Scientist: The target is a two-component response regulator from Rhodobacterales: MARILIADDDPSYHQAFYAAVEVLGHEAVGVASSDKVVPALKEQRFDILFLDVLMPGGGAISTIHAVRAVDADLPIVIITGNAAVFDSPIVSEGLRMAQARVPKTAGLDDLRRVIDDLLA

The starting design is an antibody Fv: VH: QVQLVQSGAEVKKPGASVKVSCKASGYTSTDEPINWVRQAPGQGLEWMGWIALNDGETNYAQKVQGRVTMTADTSTSTAYMDLRSLRSDDTAVYYCARAVFDEDFYGVFVWGQGTTVTVSS VL: DIVMTQTPLSLSVTPGQPASISCKSSQSLLLVDFMTELYWYLQKPGQPPQLLIYKVSNRASGVPDRFSGSGSGTDFTLKISRVEAEDVGIYYCMQAYQYPITFGQGTKVEIK

Co-folded model of the target and the binder:
């Protein structure tokens, strides 16, 4: 019974993500760019943030810092369509503050595990 | 604003060890790791590794693995780099550096002023 | 390790003239379509390195527009359209595609 924020620029991924988390017994709200994350967190309570690091227009890593300024404890999950990003030195240093890293190809069981672990 | 202030110059003999400090101020201590980069006289830059101030996790360059120990004091926001079994080719300026990310999600290293370590017999 | 090779290693340039520095990596630095992990730094005499160009072609804040970067894959170029006295120093390319982070040998730029 969690409320999840997903930040991703792909409308098709939003719909797939909504469907997946609804099957898991949760609900999701989407924003299409990283600059909309903090405003959304100020308007509604969320239990987990899923953040795409590779959104056009950038700002994902700086958004992690901005989220921590308004919520020190909100679990942050990084998602990406290209897992090679996690091996990049500078990107990986900026992503250290996130609690989990998940490929966009993650199946329902993987998403359940990550969500359950973060809500425990 | 993030600032990195390093300890002063050191002169050492071969076989000794040196410990260089890097005090970070500005952003929180849970931000990005402190990287160490060295530069021998007249030579290029060589990455040595990093340490995370929040949990002490390290990642060492293979060339210096076994001779380097990086530690952190979270209460003073200070990173330390201890290089053992010094050789003459360890003579270098040692820099600490930390990535700072702006709104464009691209990182910029903020560098310390450098610490000269001279190893001579 | 990814080897970064700069050419030339030294440039002597008349003030107001262009300069061009090549950097070649031993493997592609492309993570995704818009992320190529190639950076350019300037180290002025007696100073630590300062960032000029991030991700191939993006100027860091405060860097004059006479500096430009280009390239893709393994071949990259830094150009200075009109060299000024304050541009003297050693220029390094850096890859952040994978650990260990590696730098080119440096290109020393001098005014003649």
């Amino acid at each position: 019974m969690a409320r999840i924020l997903i930040a991703d620029d792909d409308p098709s991924y939003h719909q797939a993500f909504y469907a997946a988390v609804e099957v898991l017994g949760h609900e999701a709200v989407g924003v299409a760019s990283s600059d909309k994350v903090v405003p959304a967190l100020k308007e509604q309570r969320f239990d987990i943030l899923f953040l795409d690091v590779l959104m056009p227009g950038g700002g994902a890593i700086s958004t992690i810092h901005a989220v921590r300024a308004v919520d020190a404890d909100l679990p942050i999950v990084i998602i990406t369509g290209n897992a090679a990003v996690f091996d990049s030195p500078i990107v990986s240093e900026g992503l250290r503050m996130a609690q989990a890293r998940v490929p966009k190809t993650a199946g329902l069981d993987d998403l359940r595990r990550v969500i359950d672990d973060l809500l425990a | 604003q993030v600032q990195l202030v390093q300890s002063g110059a050191e002169v050492k003999k071969p076989g000794a060890s040196v410990k260089v400090s890097c005090k970070a101020s500005g952003y929180t201590s849970t931000d990005e790791p402190i990287n160490w980069v060295r530069q021998a006289p007249g030579q290029g830059l060589e990455w040595m590794g990093w340490i995370a101030l929040n949990d002490g996790e390290t990642n060492y360059a293979q060339k210096v693995q076994g001779r380097v120990t990086m530690t952190a004091d979270t209460s003073t926001s200070t990173a330390y780099m201890d290089l053992r079994s010094l050789r003459s080719d360890d003579t270098a300026v040692y820099y600490c550096a930390r990535a700072v990310f702006d709104e464009d999600f691209y990182g910029v290293f903020v560098w310390g002023q450098g610490t000269t370590v001279t190893v001579s017999s | 390790d990814i080897v970064m090779t700069q050419t030339p290693l030294s440039l002597s340039v008349t003030p107001g003239q262009p300069a061009s520095i090549s950097c070649k990596s031993s493997q592609s630095l492309l993570l995704v379509d818009f992320m190529t992990e190639l950076y350019w730094y300037l180290q002025k005499p007696g100073q630590p390195p300062q960032l000029l160009i991030y991700k191939v072609s993006n100027r860091a804040s405060g860097v004059p527009d006479r500096f430009s970067g280009s390239g893709s894959g393994t071949d990259f170029t830094l150009k200075i359209s009109r060299v000024e006295a304050e541009d003297v120093g050693i220029y390094y390319c850096m890859q952040a595609y994978q650990y260990p982070i590696t730098f080119g040998q440096g290109t020393k730029v001098e005014i003649k």

How does it sit?

Colleague: Every structure and outcome here is computed, not measured. HC and LC mark the binder's heavy and light chains, each numbered sequentially; unprefixed residues are the target's. HC Asp55 and HC Glu57 form salt bridges with Arg96, while HC Asn35 and LC Tyr99 hydrogen-bond to Glu93. Both chains gather around Ile90, and the first LC loop reaches Leu54 and Asn82.

Scientist: Take HC Glu103→Leu, LC Tyr97→Gln and LC Ile101→Thr. The glutamate grazes Gly58, Gly59 and Ser62, the tyrosine skims Asp87 through Pro89, and the isoleucine rests on Pro89. Does this improve or spoil binding?

Colleague: It spoils predicted binding, so the start remains the parent, our running best. The variant's pose is uncertain, but threonine may cover Pro89's nonpolar ring less well.

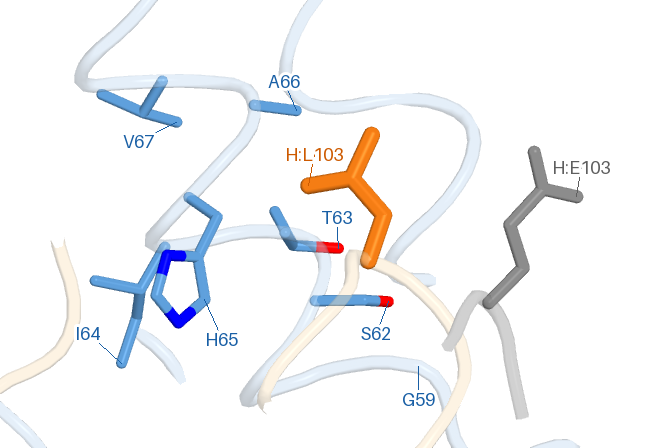
HC Glu103→Leu is overlaid on the parent's pose near Gly59, Ser62 and His65, with the old side chain gray, the new orange and the target blue. Throughout, dashed lines are the polar contacts of just the one model drawn; some don't hold up in repeat predictions, and the text doesn't count them.

Scientist: Would HC Phe105→His, LC Leu31→Tyr and LC Met94→Leu loosen the hold? The phenylalanine has no consistent partner, and the methionine brushes Ile90. LC Leu31 meets Val85 and Ser88 and makes a backbone hydrogen bond to Asn82.

Colleague: Yes, the modelled hold loosens. Tyrosine might crowd Val85, though there is no dependable structure to show it.

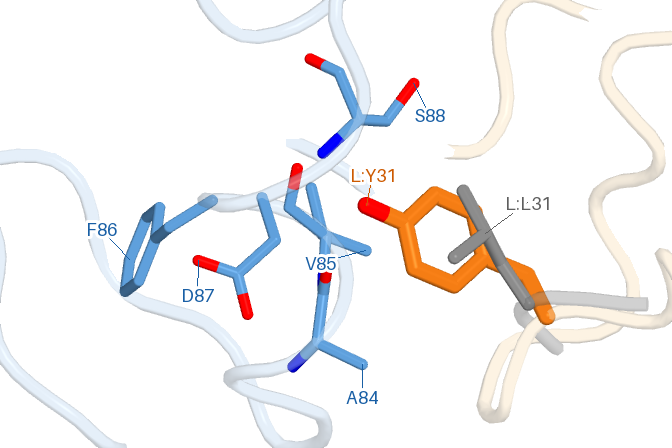
LC Leu31→Tyr is overlaid on the parent's pose beside Val85 and Ser88.

Scientist: Are HC Gly107→Val, LC Met35→Ile and LC Tyr97→Ile bad news? The originals only graze the target, respectively at Ile90, at Leu54 and Val91, and at Asp87 through Pro89.

Colleague: Yes, predicted binding suffers. Contacts are unresolved, but all three replacements branch near the backbone, which could strain the loops.

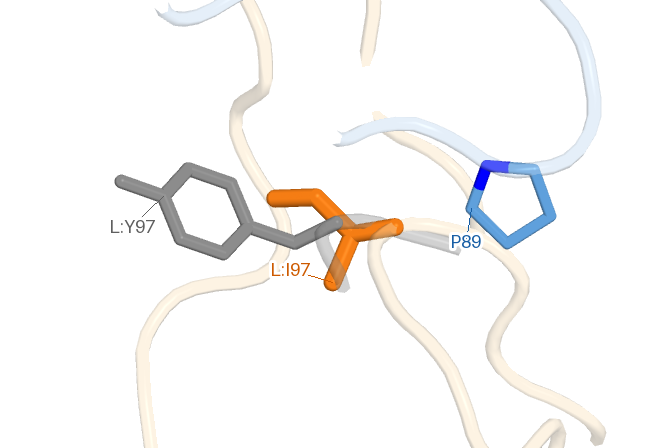
LC Tyr97→Ile appears with Pro89.

Scientist: Next come HC Asn35→Lys, HC Phe105→Ser and LC Ala96→Tyr. The asparagine bonds to Glu93, the phenylalanine lacks a regular contact, and the alanine lies against Ile90 with a backbone hydrogen bond to Ser88. Better or worse?

Colleague: Worse, by prediction, with no reliable placement. Lysine could complement Glu93's charge, but it and tyrosine may be too large for these sites.

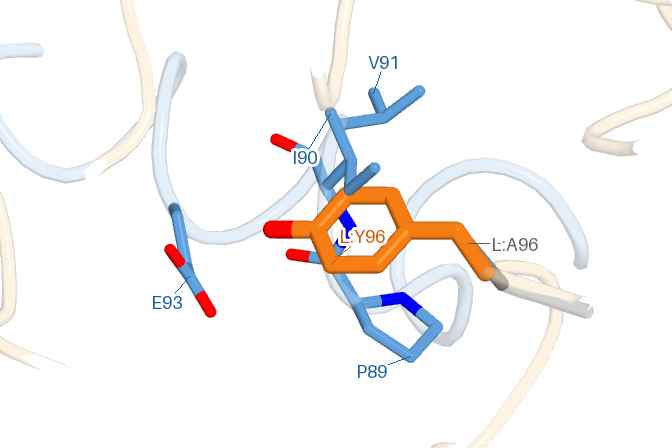
LC Ala96→Tyr is overlaid on the parent's pose near Pro89, Ile90 and Glu93.

Scientist: Would LC Gln98→Met with LC Tyr99→Val weaken the grip? The glutamine skims Asp87 and Pro89; the tyrosine covers Pro89 and bonds to Glu93.

Colleague: Yes, the computed grip is far weaker. The geometry is uncertain, but valine has neither tyrosine's broad ring nor its hydroxyl, a plausible double cost.

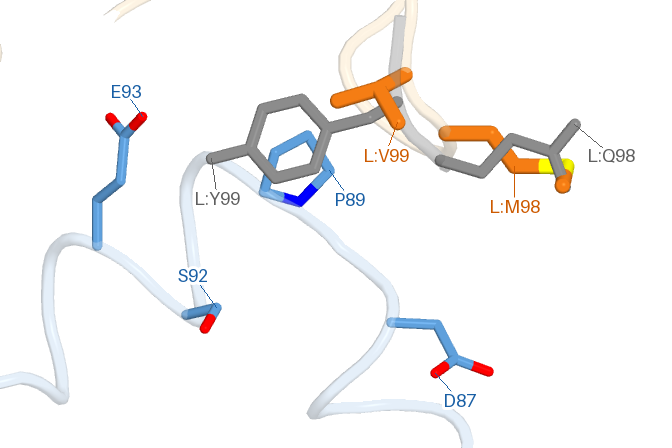
LC Tyr99→Val and LC Gln98→Met appear with Asp87, Pro89 and Glu93.

Scientist: Do HC Phe101→Tyr and LC Leu31→Asn mean trouble? The phenylalanine contacts Ile61, Ile90 and Gly94; the leucine meets Asn82, Val85 and Ser88.

Colleague: Yes, expected binding drops, and the pose is unsettled. Polar asparagine may suit Val85 poorly, but this step cannot separate the mutations.

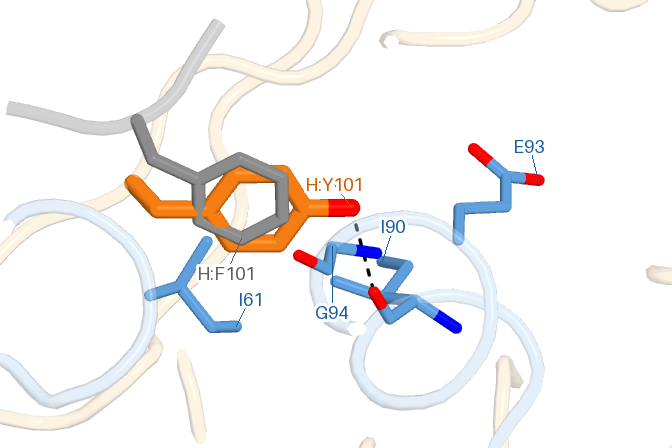
HC Phe101→Tyr appears among Ile61, Ile90, Glu93 and Gly94.

Scientist: Consider HC Pro33→His, HC Asp55→Trp and HC Glu57→Trp. Proline leans on Glu93 and Arg96, and both acids pair with Arg96. Does this help or harm?

Colleague: It greatly harms predicted binding. No trustworthy pose emerges, but removing both negative partners of Arg96 is a likely cause.

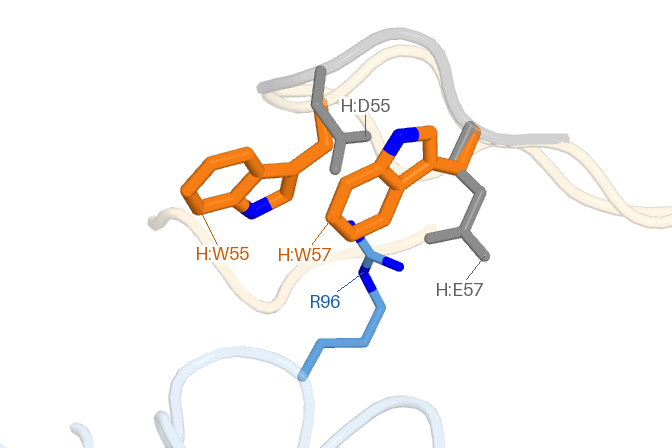
HC Asp55→Trp and HC Glu57→Trp are overlaid on the parent's pose beside Arg96.

Scientist: Would HC Pro33→His loosen things when paired with LC Glu37→Gln? The proline sits against Glu93 and Arg96, while the glutamate just reaches Ser88 and Val91.

Colleague: Yes, the modelled hold slackens, so the start is still the parent. Histidine may fit poorly where compact proline sits, though its contacts are unknown and it is never changed alone.

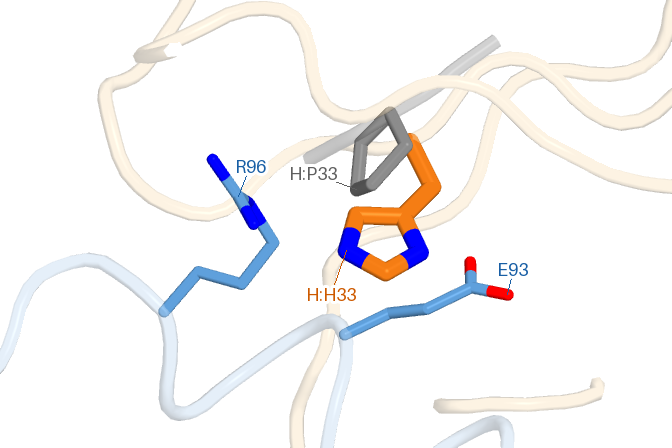
HC Pro33→His is overlaid on the parent's pose near Glu93 and Arg96.

Scientist: Are HC Phe105→Trp and LC Leu31→Ile bad news? Again, the phenylalanine has no lasting partner, and the leucine meets Asn82, Val85 and Ser88.

Colleague: No, predicted binding rises sharply, making this the parent. LC Ile31 keeps the Asn82 backbone bond and Val85 contact, while HC Trp105 finds no consistent partner. Elsewhere, HC Phe109 gains Ile90, LC Ala96 gains Pro89, and LC Val32 loses Asn82. The loops may settle better, but the mutated residues' own contacts don't explain the gain.

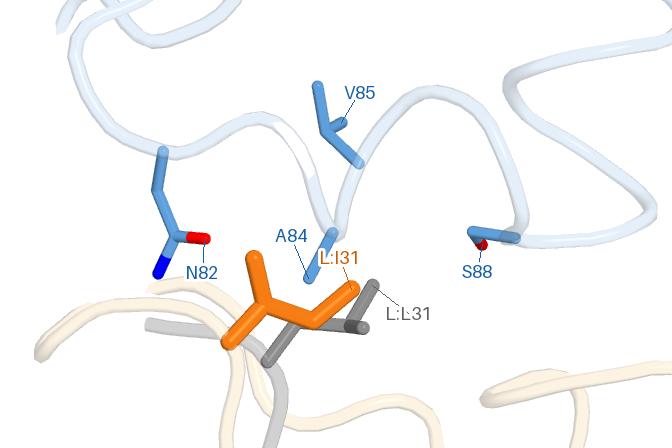
LC Leu31→Ile appears with Asn82, Val85 and Ser88.

Scientist: Do HC Glu103→Ala and LC Val32→Leu improve or spoil that parent? The glutamate brushes Ser62, and the valine rests against Leu54.

Colleague: They badly spoil computed binding, leaving the pose in doubt. Leucine may be too long beside Leu54, or the glutamate may matter in ways its light contact doesn't reveal.

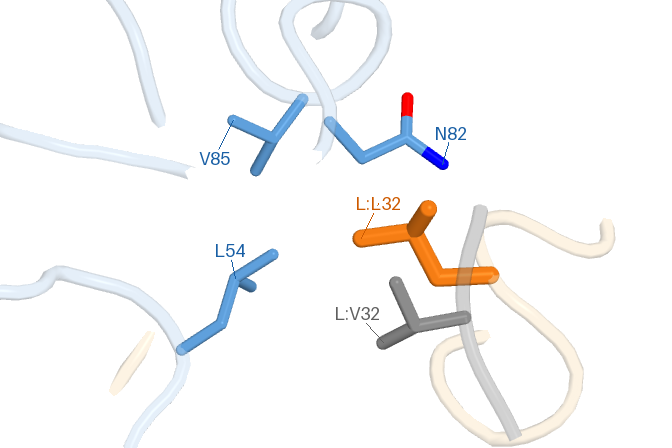
LC Val32→Leu appears with Leu54, Asn82 and Val85.

Scientist: Would HC Tyr106→Trp and LC Phe34→Tyr loosen the hold? The tyrosine grazes Ile61; the phenylalanine lies along Leu54, Met55 and Pro56.

Colleague: No, the predicted hold tightens, and both carry forward. LC Tyr34 stays against Leu54 and Pro56 and hydrogen-bonds to Leu54's backbone. HC Trp106 only skims Pro56 and Ile90, while LC Glu37 gains a hydrogen bond to Ser88. A hydroxyl meeting exposed loop backbone plausibly helps, though neither mutation is isolated.

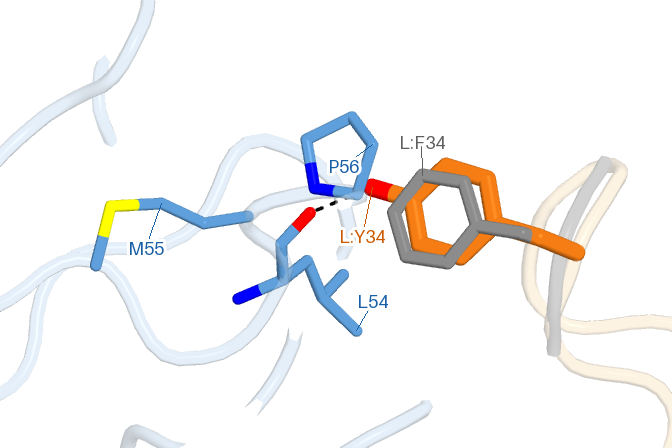
LC Phe34→Tyr appears beside Leu54, Met55 and Pro56.

Scientist: Are HC Phe101→Met and LC Glu37→Met bad for binding? The ring touches Ile61, Ser62, Ile90 and Gly94, and the glutamate has that Ser88 bond.

Colleague: Yes, modelled binding suffers, so the parent stays. HC Met101 lies against His65 instead, and LC Met37 trades the bond for contact with Ile90. HC Trp50 gains Glu93 and HC Trp106 gains Pro89, but HC Phe109 and LC Tyr39 lose Ile90, and LC Met35 loses Val91. Dispersing the rings around Ile90 probably outweighs the additions.

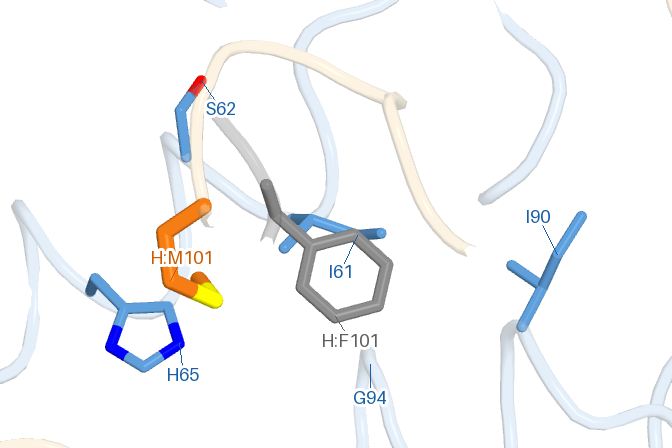
HC Phe101→Met appears with Ile61, His65, Ile90 and Gly94.

Scientist: Do HC Ser29→Asn and HC Trp105→Pro help or hurt? The serine brushes His65 and Met97, and in this parent the tryptophan covers Leu54, Gly58 and Gly59.

Colleague: They hurt predicted binding and are dropped. HC Asn29 hydrogen-bonds to His65 and touches Met97, but HC Pro105 has no stable contact, and LC Glu37 loses its Ser88 bond. Glycines leave backbone accessible to a flat ring; proline probably sacrifices that cover and may reshape the binder's loop.

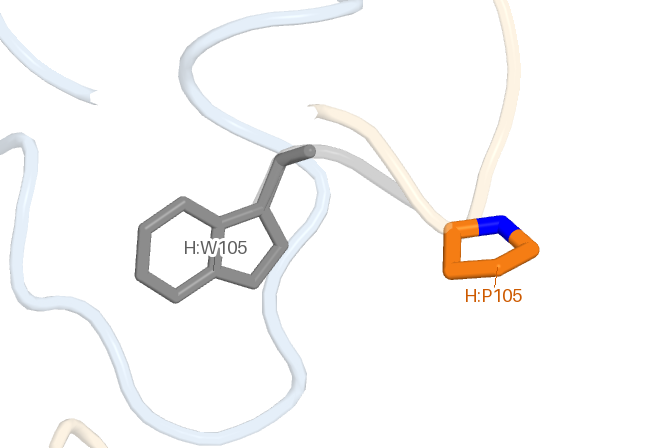
HC Trp105→Pro is shown with the parent overlaid on the variant's pose and no target residue near enough to draw.

Scientist: Would HC Glu32→Ile, HC Phe101→Tyr and HC Trp106→Tyr weaken the grip? The glutamate bonds to His65 and touches Gly94. The phenylalanine meets Ile61, Ser62, Ile90 and Gly94, and the tryptophan skims Pro56 and Ile90.

Colleague: No, the computed grip strengthens, and this becomes the parent. HC Ile32 nestles against Gly94 and Met97. HC Tyr101 retains Ile61, Ile90 and Gly94 and hydrogen-bonds to the backbones of the latter two. The restored HC Tyr106 has no regular partner, LC Ile31 loses Val85, and LC Glu37 loses its Ser88 bond. The new bonds and nonpolar contact may outweigh those losses. Yet HC Tyr101 also appears in a losing pair with LC Asn31, so it guarantees nothing alone.

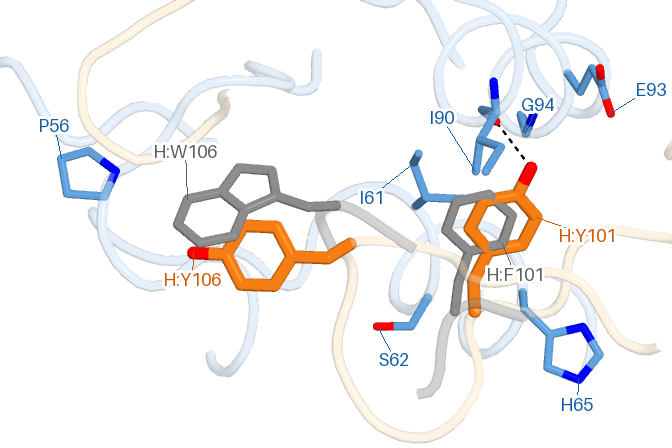
HC Phe101→Tyr and HC Trp106→Tyr appear with Pro56, Ile61, Ile90 and Gly94.

Scientist: Which design ranks best overall?

Colleague: That one, with far better predicted binding than the start. It carries HC Glu32→Ile, HC Phe101→Tyr, HC Phe105→Trp, LC Leu31→Ile and LC Phe34→Tyr: VH: QVQLVQSGAEVKKPGASVKVSCKASGYTSTDIPINWVRQAPGQGLEWMGWIALNDGETNYAQKVQGRVTMTADTSTSTAYMDLRSLRSDDTAVYYCARAVYDEDWYGVFVWGQGTTVTVSS VL: DIVMTQTPLSLSVTPGQPASISCKSSQSLLIVDYMTELYWYLQKPGQPPQLLIYKVSNRASGVPDRFSGSGSGTDFTLKISRVEAEDVGIYYCMQAYQYPITFGQGTKVEIK

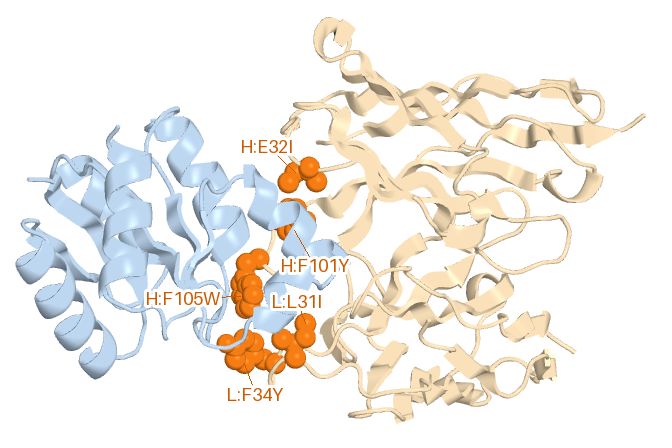
The final complex shows the target in pale blue, the binder in pale orange and side chains differing from the start as orange spheres.

Scientist: What does this target want from a binder?

Colleague: The predictions favor nonpolar cover for Pro89 and Ile90: rings at HC Tyr101, HC Phe109, LC Tyr39 and LC Tyr99, alongside small LC Ala96 and aliphatic LC Ile101. They favor tyrosine where target backbone is within reach, as at HC Tyr101 and LC Tyr34, and broad HC Trp105 over Gly57 through Gly59. Aliphatic side chains suit the edges, with HC Ile32 by Met97, LC Ile31 by Asn82 and LC Val32 by Leu54. They also favor keeping acidic HC Asp55 and HC Glu57 at Arg96, compact HC Pro33 beside it, and hydrogen-bond donors HC Asn35 and LC Tyr99 at Glu93.

They disfavor removing those acids, stripping rings from the central patch, and enlarging small contact residues. Since every step combines mutations, each single-position preference remains an inference.